Scientist: A histidine sits among valines and glutamates on a helix of Pcc1, a KEOPS complex subunit from Methanothermobacter. The target sequence is MVLVAVDELKKSPEGWKLRLKLMIPDEIREEAIDKLAAKFRDYSFSAGPRGVDVLVSFRITEPWEDETVHEVVETIVAELSLFIDRMEGSGGL

Our starting minibinder is NNLTFKEIKEIFKKLYKIIKRIGPDIEKVYEEILRQVGIEDEKDKEIVKKLVKFSVALFLLIKKQNQ

Backbone model:
Amino acid sequence: MVLVAVDELKKSPEGWKLRLKLMIPDEIREEAIDKLAAKFRDYSFSAGPRGVDVLVSFRITEPWEDETVHEVVETIVAELSLFIDRMEGSGGL
Amino acid sequence: NNLTFKEIKEIFKKLYKIIKRIGPDIEKVYEEILRQVGIEDEKDKEIVKKLVKFSVALFLLIKKQNQ
């Protein structure tokens, strides 16, 4: 399971903005970005210090509750983490 | 990987309830989630600890947005 950190979570009138850091070894960082961008077309991926930075924008139907925000973010993280685990486990297959 | 997508989401749901009940203390939350789930594999326990750290940090960030 890849380590994911939340760098920033902000609510604005336009919706929620989430910034994540994926701890990915430098050796595979560019390949990881390419595969992630192909799979998760709505997210933005870029090289960052010690890994990959991810920007996600999402909306939640009003009125929202804290538990709903938790579920959305945790689903995103679970999807990213398991996709990366398969990428590393397969050796780039 | 021994934990499936569905199992990870179920752990996250339990973590939210635990953190609401006992507060955002990583070690206390970790002890409680391990007690509630019967995970014995050491690699799976390490994954759960990562989920605890993430869920606690997220809880505090979301709470901050409501202030």

How do they meet?

Colleague: The binder's first and third helices lie against that helix, which carries His70, and the neighbouring strands. Every structure and binding verdict here is a computed prediction, with nothing measured.

Scientist: Does glutamine in place of the binder's Thr4, with tryptophan in place of Phe59, undermine what the starting design does well?

Colleague: No, it is predicted to keep pace. Position 4 still grazes the target's Leu82, and tryptophan rests on its His70 as phenylalanine does. The binder's Lys63 gains a salt bridge to the target's Asp66, but the starting design remains the incumbent.

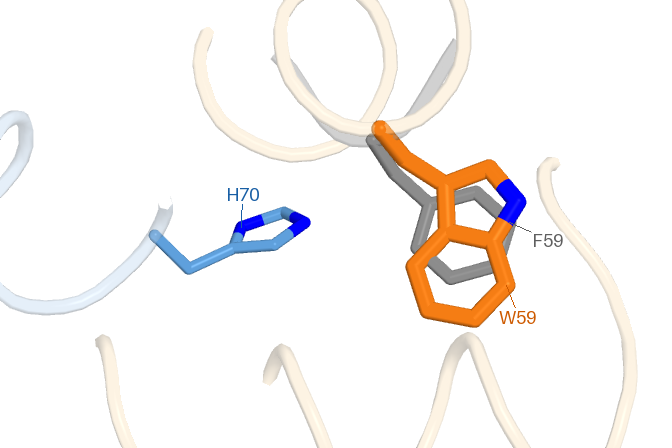
Tryptophan in place of Phe59 beside His70, with the old side chain gray, the new one orange and target residues blue. Here and below, any dashes link polar atoms that lie close in one sampled model; the text goes by what most predictions agree on, which may be fewer bonds.

Scientist: Is alanine in place of Ile47, on the third helix, an upgrade?

Colleague: Yes, a predicted upgrade, and this candidate becomes the incumbent. Both side chains touch the target's Met1, so the contacts don't explain the gain.

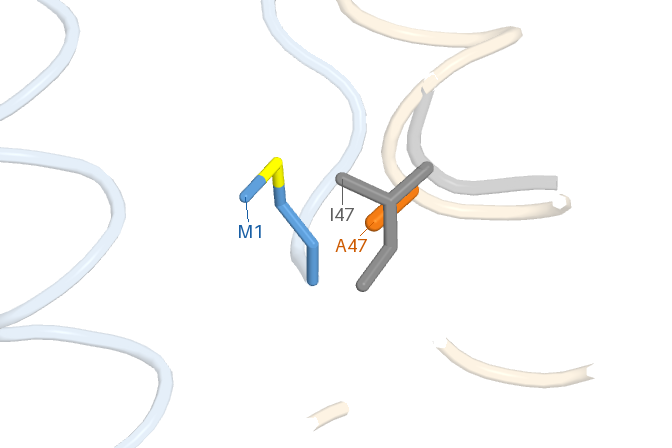
Alanine in place of Ile47, near the target's Met1.

Scientist: Does aspartate in place of Leu58, on the same helix, improve binding, or is it a liability?

Colleague: It's a severe predicted liability. Leucine lies against the target's His70, Val73 and Glu74. Aspartate hydrogen-bonds to His70, but brings negative charge next to Glu74 and the nonpolar Val73, which probably costs more than the bond repays.

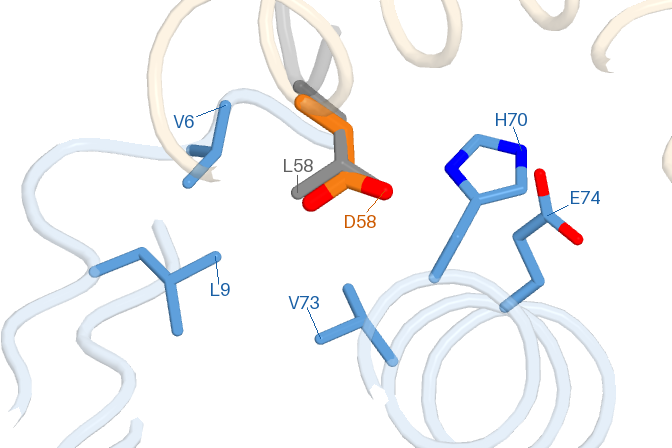
Aspartate in place of Leu58, with the target's His70, Val73 and Glu74.

Scientist: Does arginine in place of Lys9, with proline in place of Phe12, undermine the incumbent?

Colleague: Yes, badly, in the prediction. Lysine's hydrogen bond to the target's Thr75 disappears, and the binder's Phe5 and Ile8 lose contacts. Proline still meets the target's Glu74 but may distort the first helix, though either substitution could be responsible.

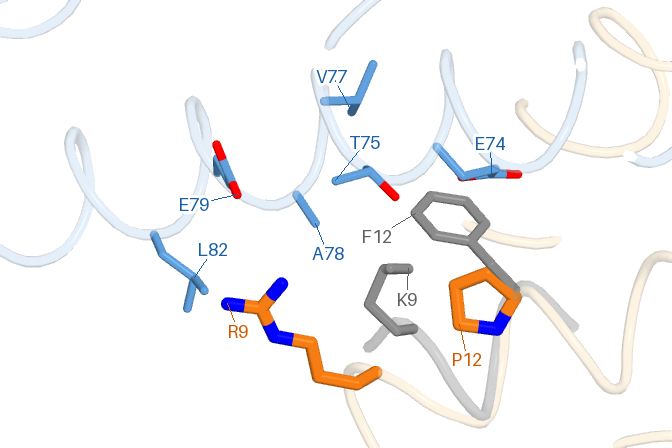
Arginine in place of Lys9 and proline in place of Phe12, near the target's Glu74, Thr75 and Glu79.

Scientist: Is arginine in place of Phe12, with asparagine in place of Gln65, an upgrade?

Colleague: No, it's a steep predicted downgrade. Arginine forms a salt bridge with the target's Glu74, but first-helix packing thins elsewhere. The shorter asparagine keeps the backbone hydrogen bond to the target's Leu9 while losing Lys10 and Lys11. The two effects can't be separated.

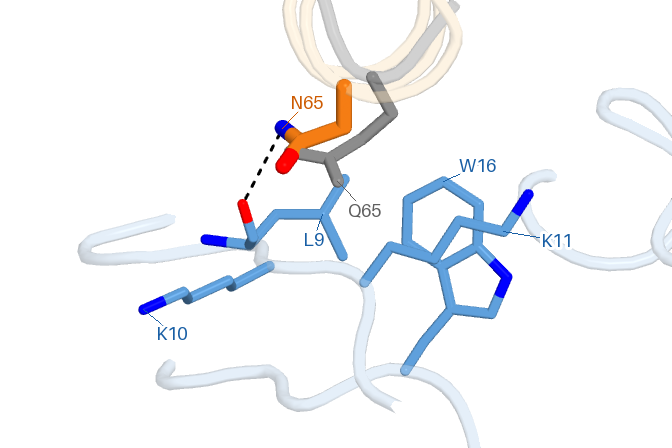
Asparagine in place of Gln65, with the target's Leu9, Lys10, Lys11 and Trp16.

Scientist: Does leucine in place of Tyr16, on the first helix, help or hurt?

Colleague: It hurts predicted binding greatly. Tyrosine lies across the target's Glu67 and His70, and with leucine the binder has no reliable modelled placement. The broad, polar-tipped ring may suit that surface better than a shorter nonpolar chain.

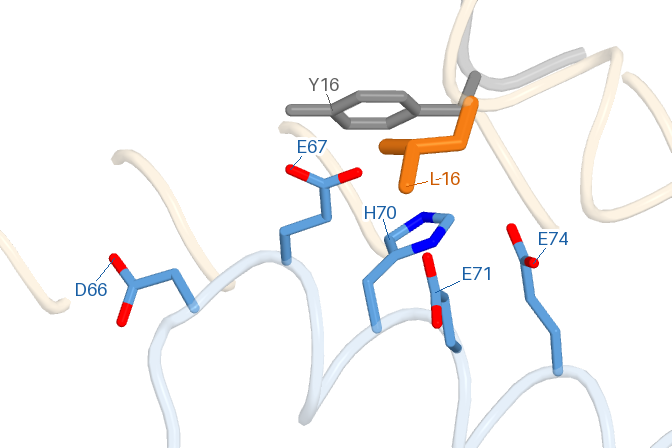
Leucine in place of Tyr16, near the target's Glu67 and His70.

Scientist: Does asparagine in place of Ile8 undermine that helix's hold?

Colleague: Yes, predicted binding falls sharply. Isoleucine nestles among the target's Met1, Ala78 and Leu82, whereas asparagine only brushes Met1. A polar amide seems poorly matched to this hydrophobic patch.

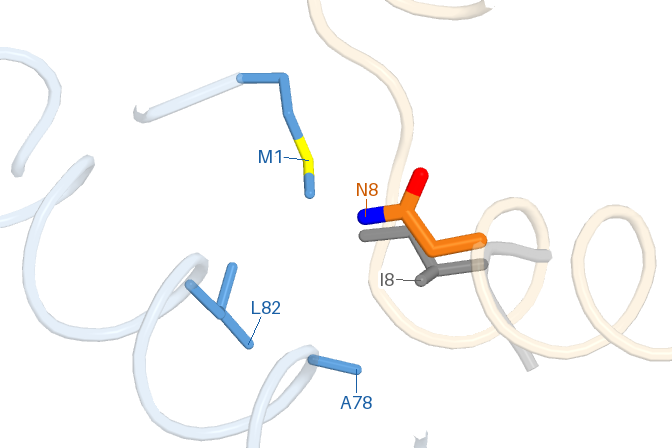
Asparagine in place of Ile8, with the target's Met1, Ala78 and Leu82.

Scientist: Is aspartate in place of Asn1, with arginine in place of Leu3, an upgrade at the binder's N-terminal loop?

Colleague: No, a predicted downgrade. Aspartate just reaches the target's Arg86, while arginine gives up leucine's light contact with its Met1 and Leu82. The binder's Ala47 and Lys50 also lose their hold on Met1, so the cost may be indirect.

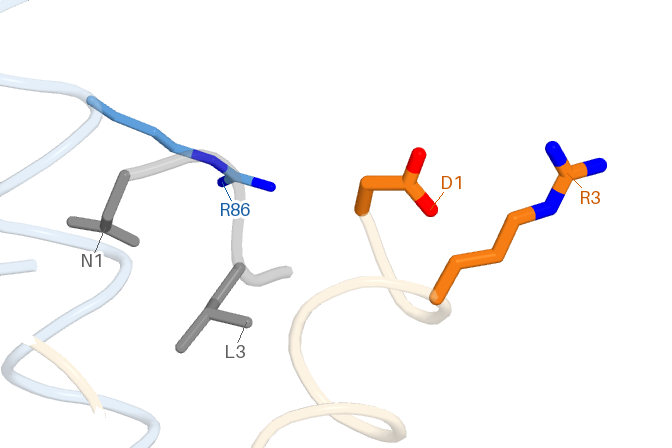
Aspartate in place of Asn1 and arginine in place of Leu3, with the target's Arg86 and the old binder overlaid on the new pose.

Scientist: Does tryptophan in place of Lys50, on the third helix, improve binding or impair it?

Colleague: It's predicted to impair it. Both touch the target's Leu3, but only lysine hydrogen-bonds to the backbone of its Met1. Losing that bond is the likely cost.

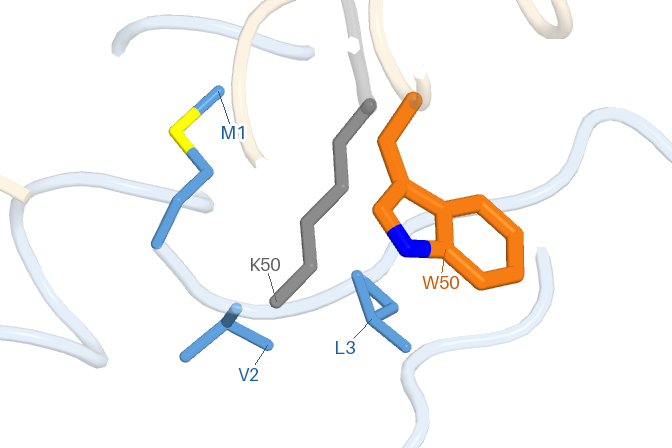
Tryptophan in place of Lys50, with the target's Met1, Val2 and Leu3.

Scientist: Does tyrosine in place of Phe5, with leucine in place of Lys50, undermine the incumbent?

Colleague: Yes, heavily, by the prediction. Tyrosine keeps phenylalanine's contacts with the target's Ala78, Glu79 and Leu82. Leucine loses both the Met1 hydrogen bond and the packing on the target's Leu3. That again points to lysine, without clearing tyrosine.

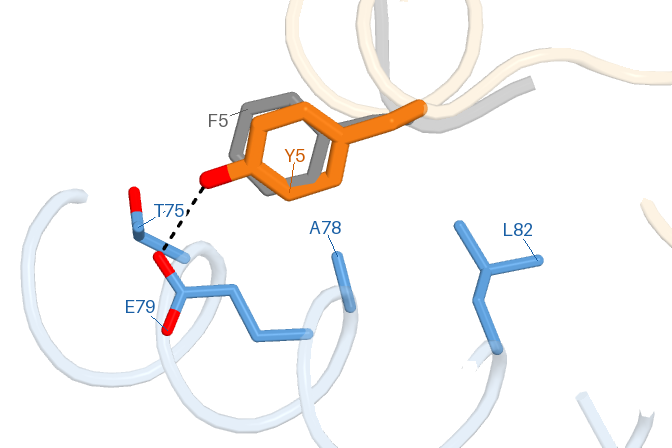
Tyrosine in place of Phe5, with the target's Ala78, Glu79 and Leu82.

Scientist: Is aspartate in place of Leu3, with isoleucine in place of Ala57, an upgrade?

Colleague: No, it's computed to be a downgrade. Aspartate finds no lasting contact, and isoleucine, like alanine, only skims the target's Val6. The binder's Phe5 and Ile8 slip off the target's Leu82, perhaps because the neighbouring loop shifts.

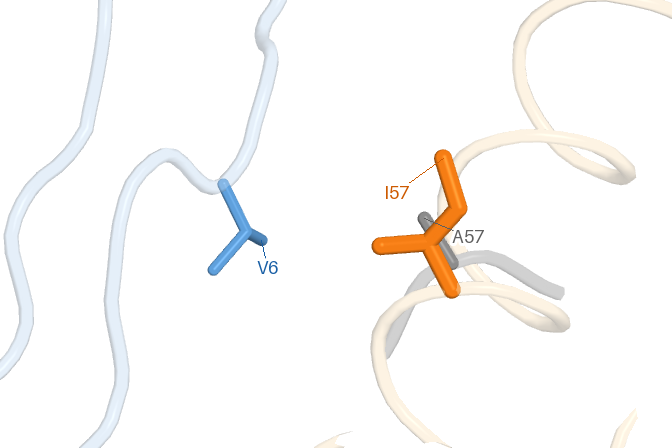
Isoleucine in place of Ala57, near the target's Val6.

Scientist: Does aspartate in place of Phe54, with tyrosine in place of Leu58, improve binding, or is it a liability?

Colleague: It's a major predicted liability, leaving no trustworthy pose. Phenylalanine fills a hydrophobic patch including the target's Val4, Val6, Leu20, Val73 and Val77. Burying a charge there should be costly, and tyrosine may also crowd leucine's spot beside His70.

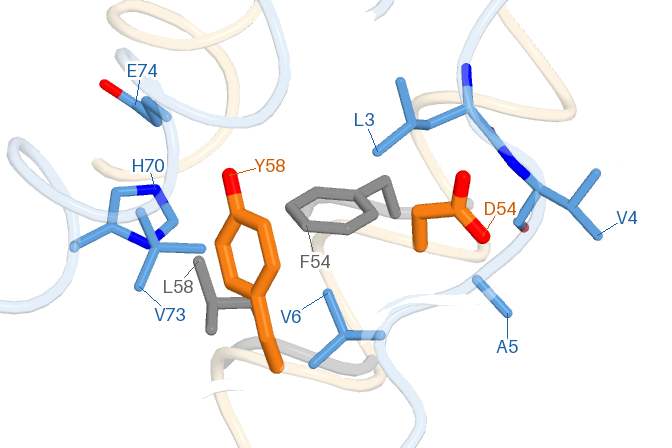
Aspartate in place of Phe54 and tyrosine in place of Leu58, near the target's Val4, Val6, His70 and Val73.

Scientist: Does valine in place of Leu3, with phenylalanine in place of Leu58, undermine the interface?

Colleague: Yes, the predicted loss is large. Valine still grazes the target's Leu82. The ring newly reaches its Val6 and Leu9, but the binder's Phe54 loses the target's Leu20, and Gln65 loses a backbone hydrogen bond. Extra bulk may displace the third helix, though valine could contribute.

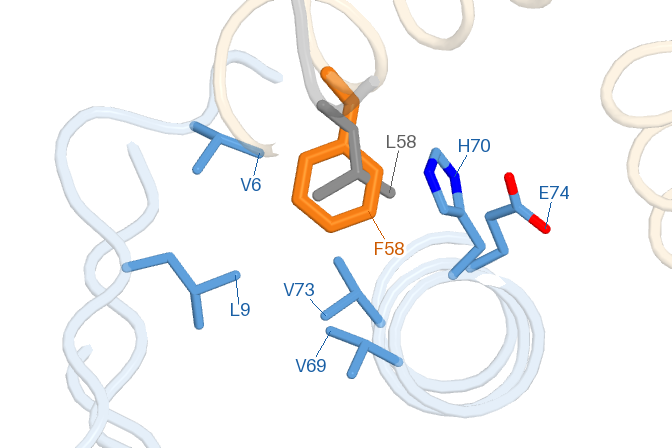
Phenylalanine in place of Leu58, with the target's Val6, Leu9, His70 and Val73.

Scientist: Is asparagine in place of Leu51, with lysine in place of Asn66, an upgrade?

Colleague: No, a predicted downgrade. Lysine trades a hydrogen bond to the target's Asp66 for a salt bridge and touches its Trp64. Asparagine, however, largely lets go of the target's Met1, and that lost nonpolar packing may outweigh the charge pair.

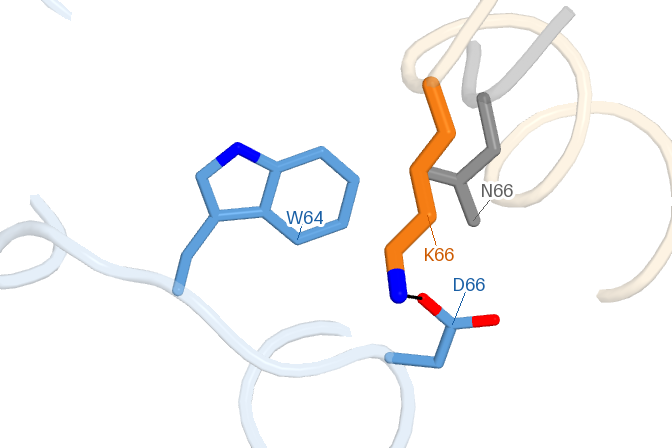
Lysine in place of Asn66, with the target's Trp64 and Asp66.

Scientist: Does serine in place of Asn1, with methionine in place of Gln65, help or hurt?

Colleague: It improves predicted binding, and this candidate becomes the incumbent. Serine makes only glancing contacts. Methionine gives up glutamine's backbone hydrogen bonds but lies against the target's Leu9, Lys10 and Trp16. A long nonpolar chain plausibly suits that surface, though neither substitution is tested alone.

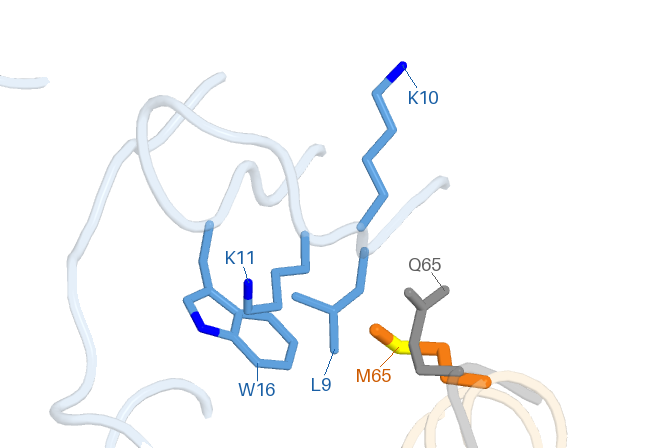
Methionine in place of Gln65, with the target's Leu9, Lys10 and Trp16.

Scientist: Does proline in place of Ser1, with glutamate in place of Leu61, undermine the incumbent?

Colleague: No, it's expected to keep pace, so the incumbent stays. Position 1 remains peripheral. Glutamate exchanges leucine's packing on the target's Val6 for faint contacts with Val6, Glu8 and Leu9, suggesting a tolerant edge.

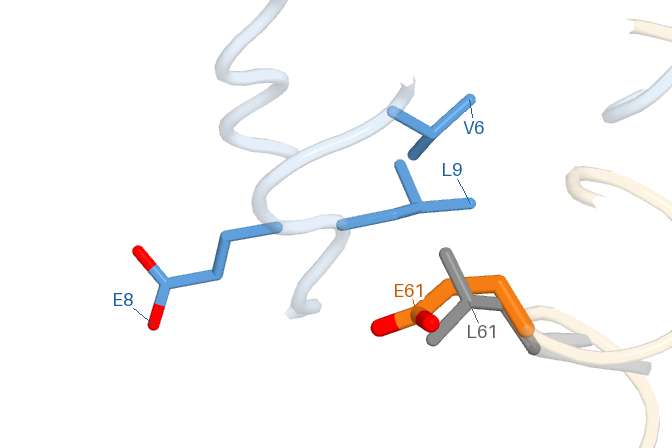
Glutamate in place of Leu61, with the target's Val6, Glu8 and Leu9.

Scientist: Which design comes out best overall?

Colleague: The one carrying Ser1, Ala47 and Met65, with a confidently modelled interface and better predicted binding than the start: SNLTFKEIKEIFKKLYKIIKRIGPDIEKVYEEILRQVGIEDEKDKEAVKKLVKFSVALFLLIKKMNQ

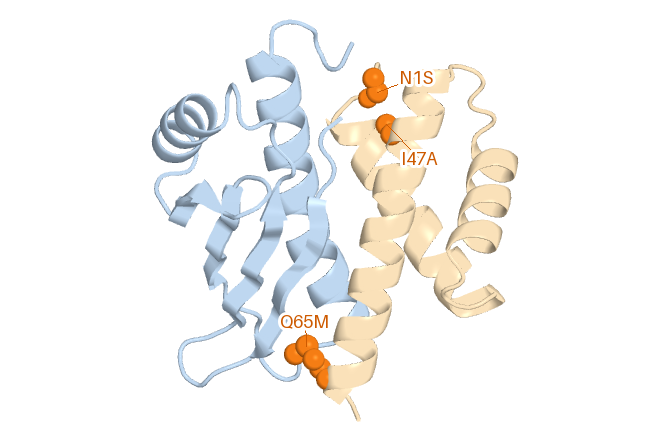
The final complex, with the target pale blue, the binder pale orange and the changed side chains as orange spheres.

Scientist: So what does this target want from a binder?

Colleague: The predictions favor a hydrophobic core, with the binder's Phe54 against the target's valines, Leu58 beside His70 and Val73, and Ile8 by Met1 and Ala78. Around it, they favor Tyr16's ring over Glu67 and His70, and Lys50 bonding to Met1's backbone. Evidence from paired substitutions also supports keeping the binder's Phe5, Lys9, Phe12 and Leu51, and having methionine at 65. Alanine suffices at 47, while 59 and 61 appear tolerant. Avoid polar or charged groups in the core, probably aromatic bulk at 58 and proline within the first helix, and giving up nonpolar packing to gain a salt bridge.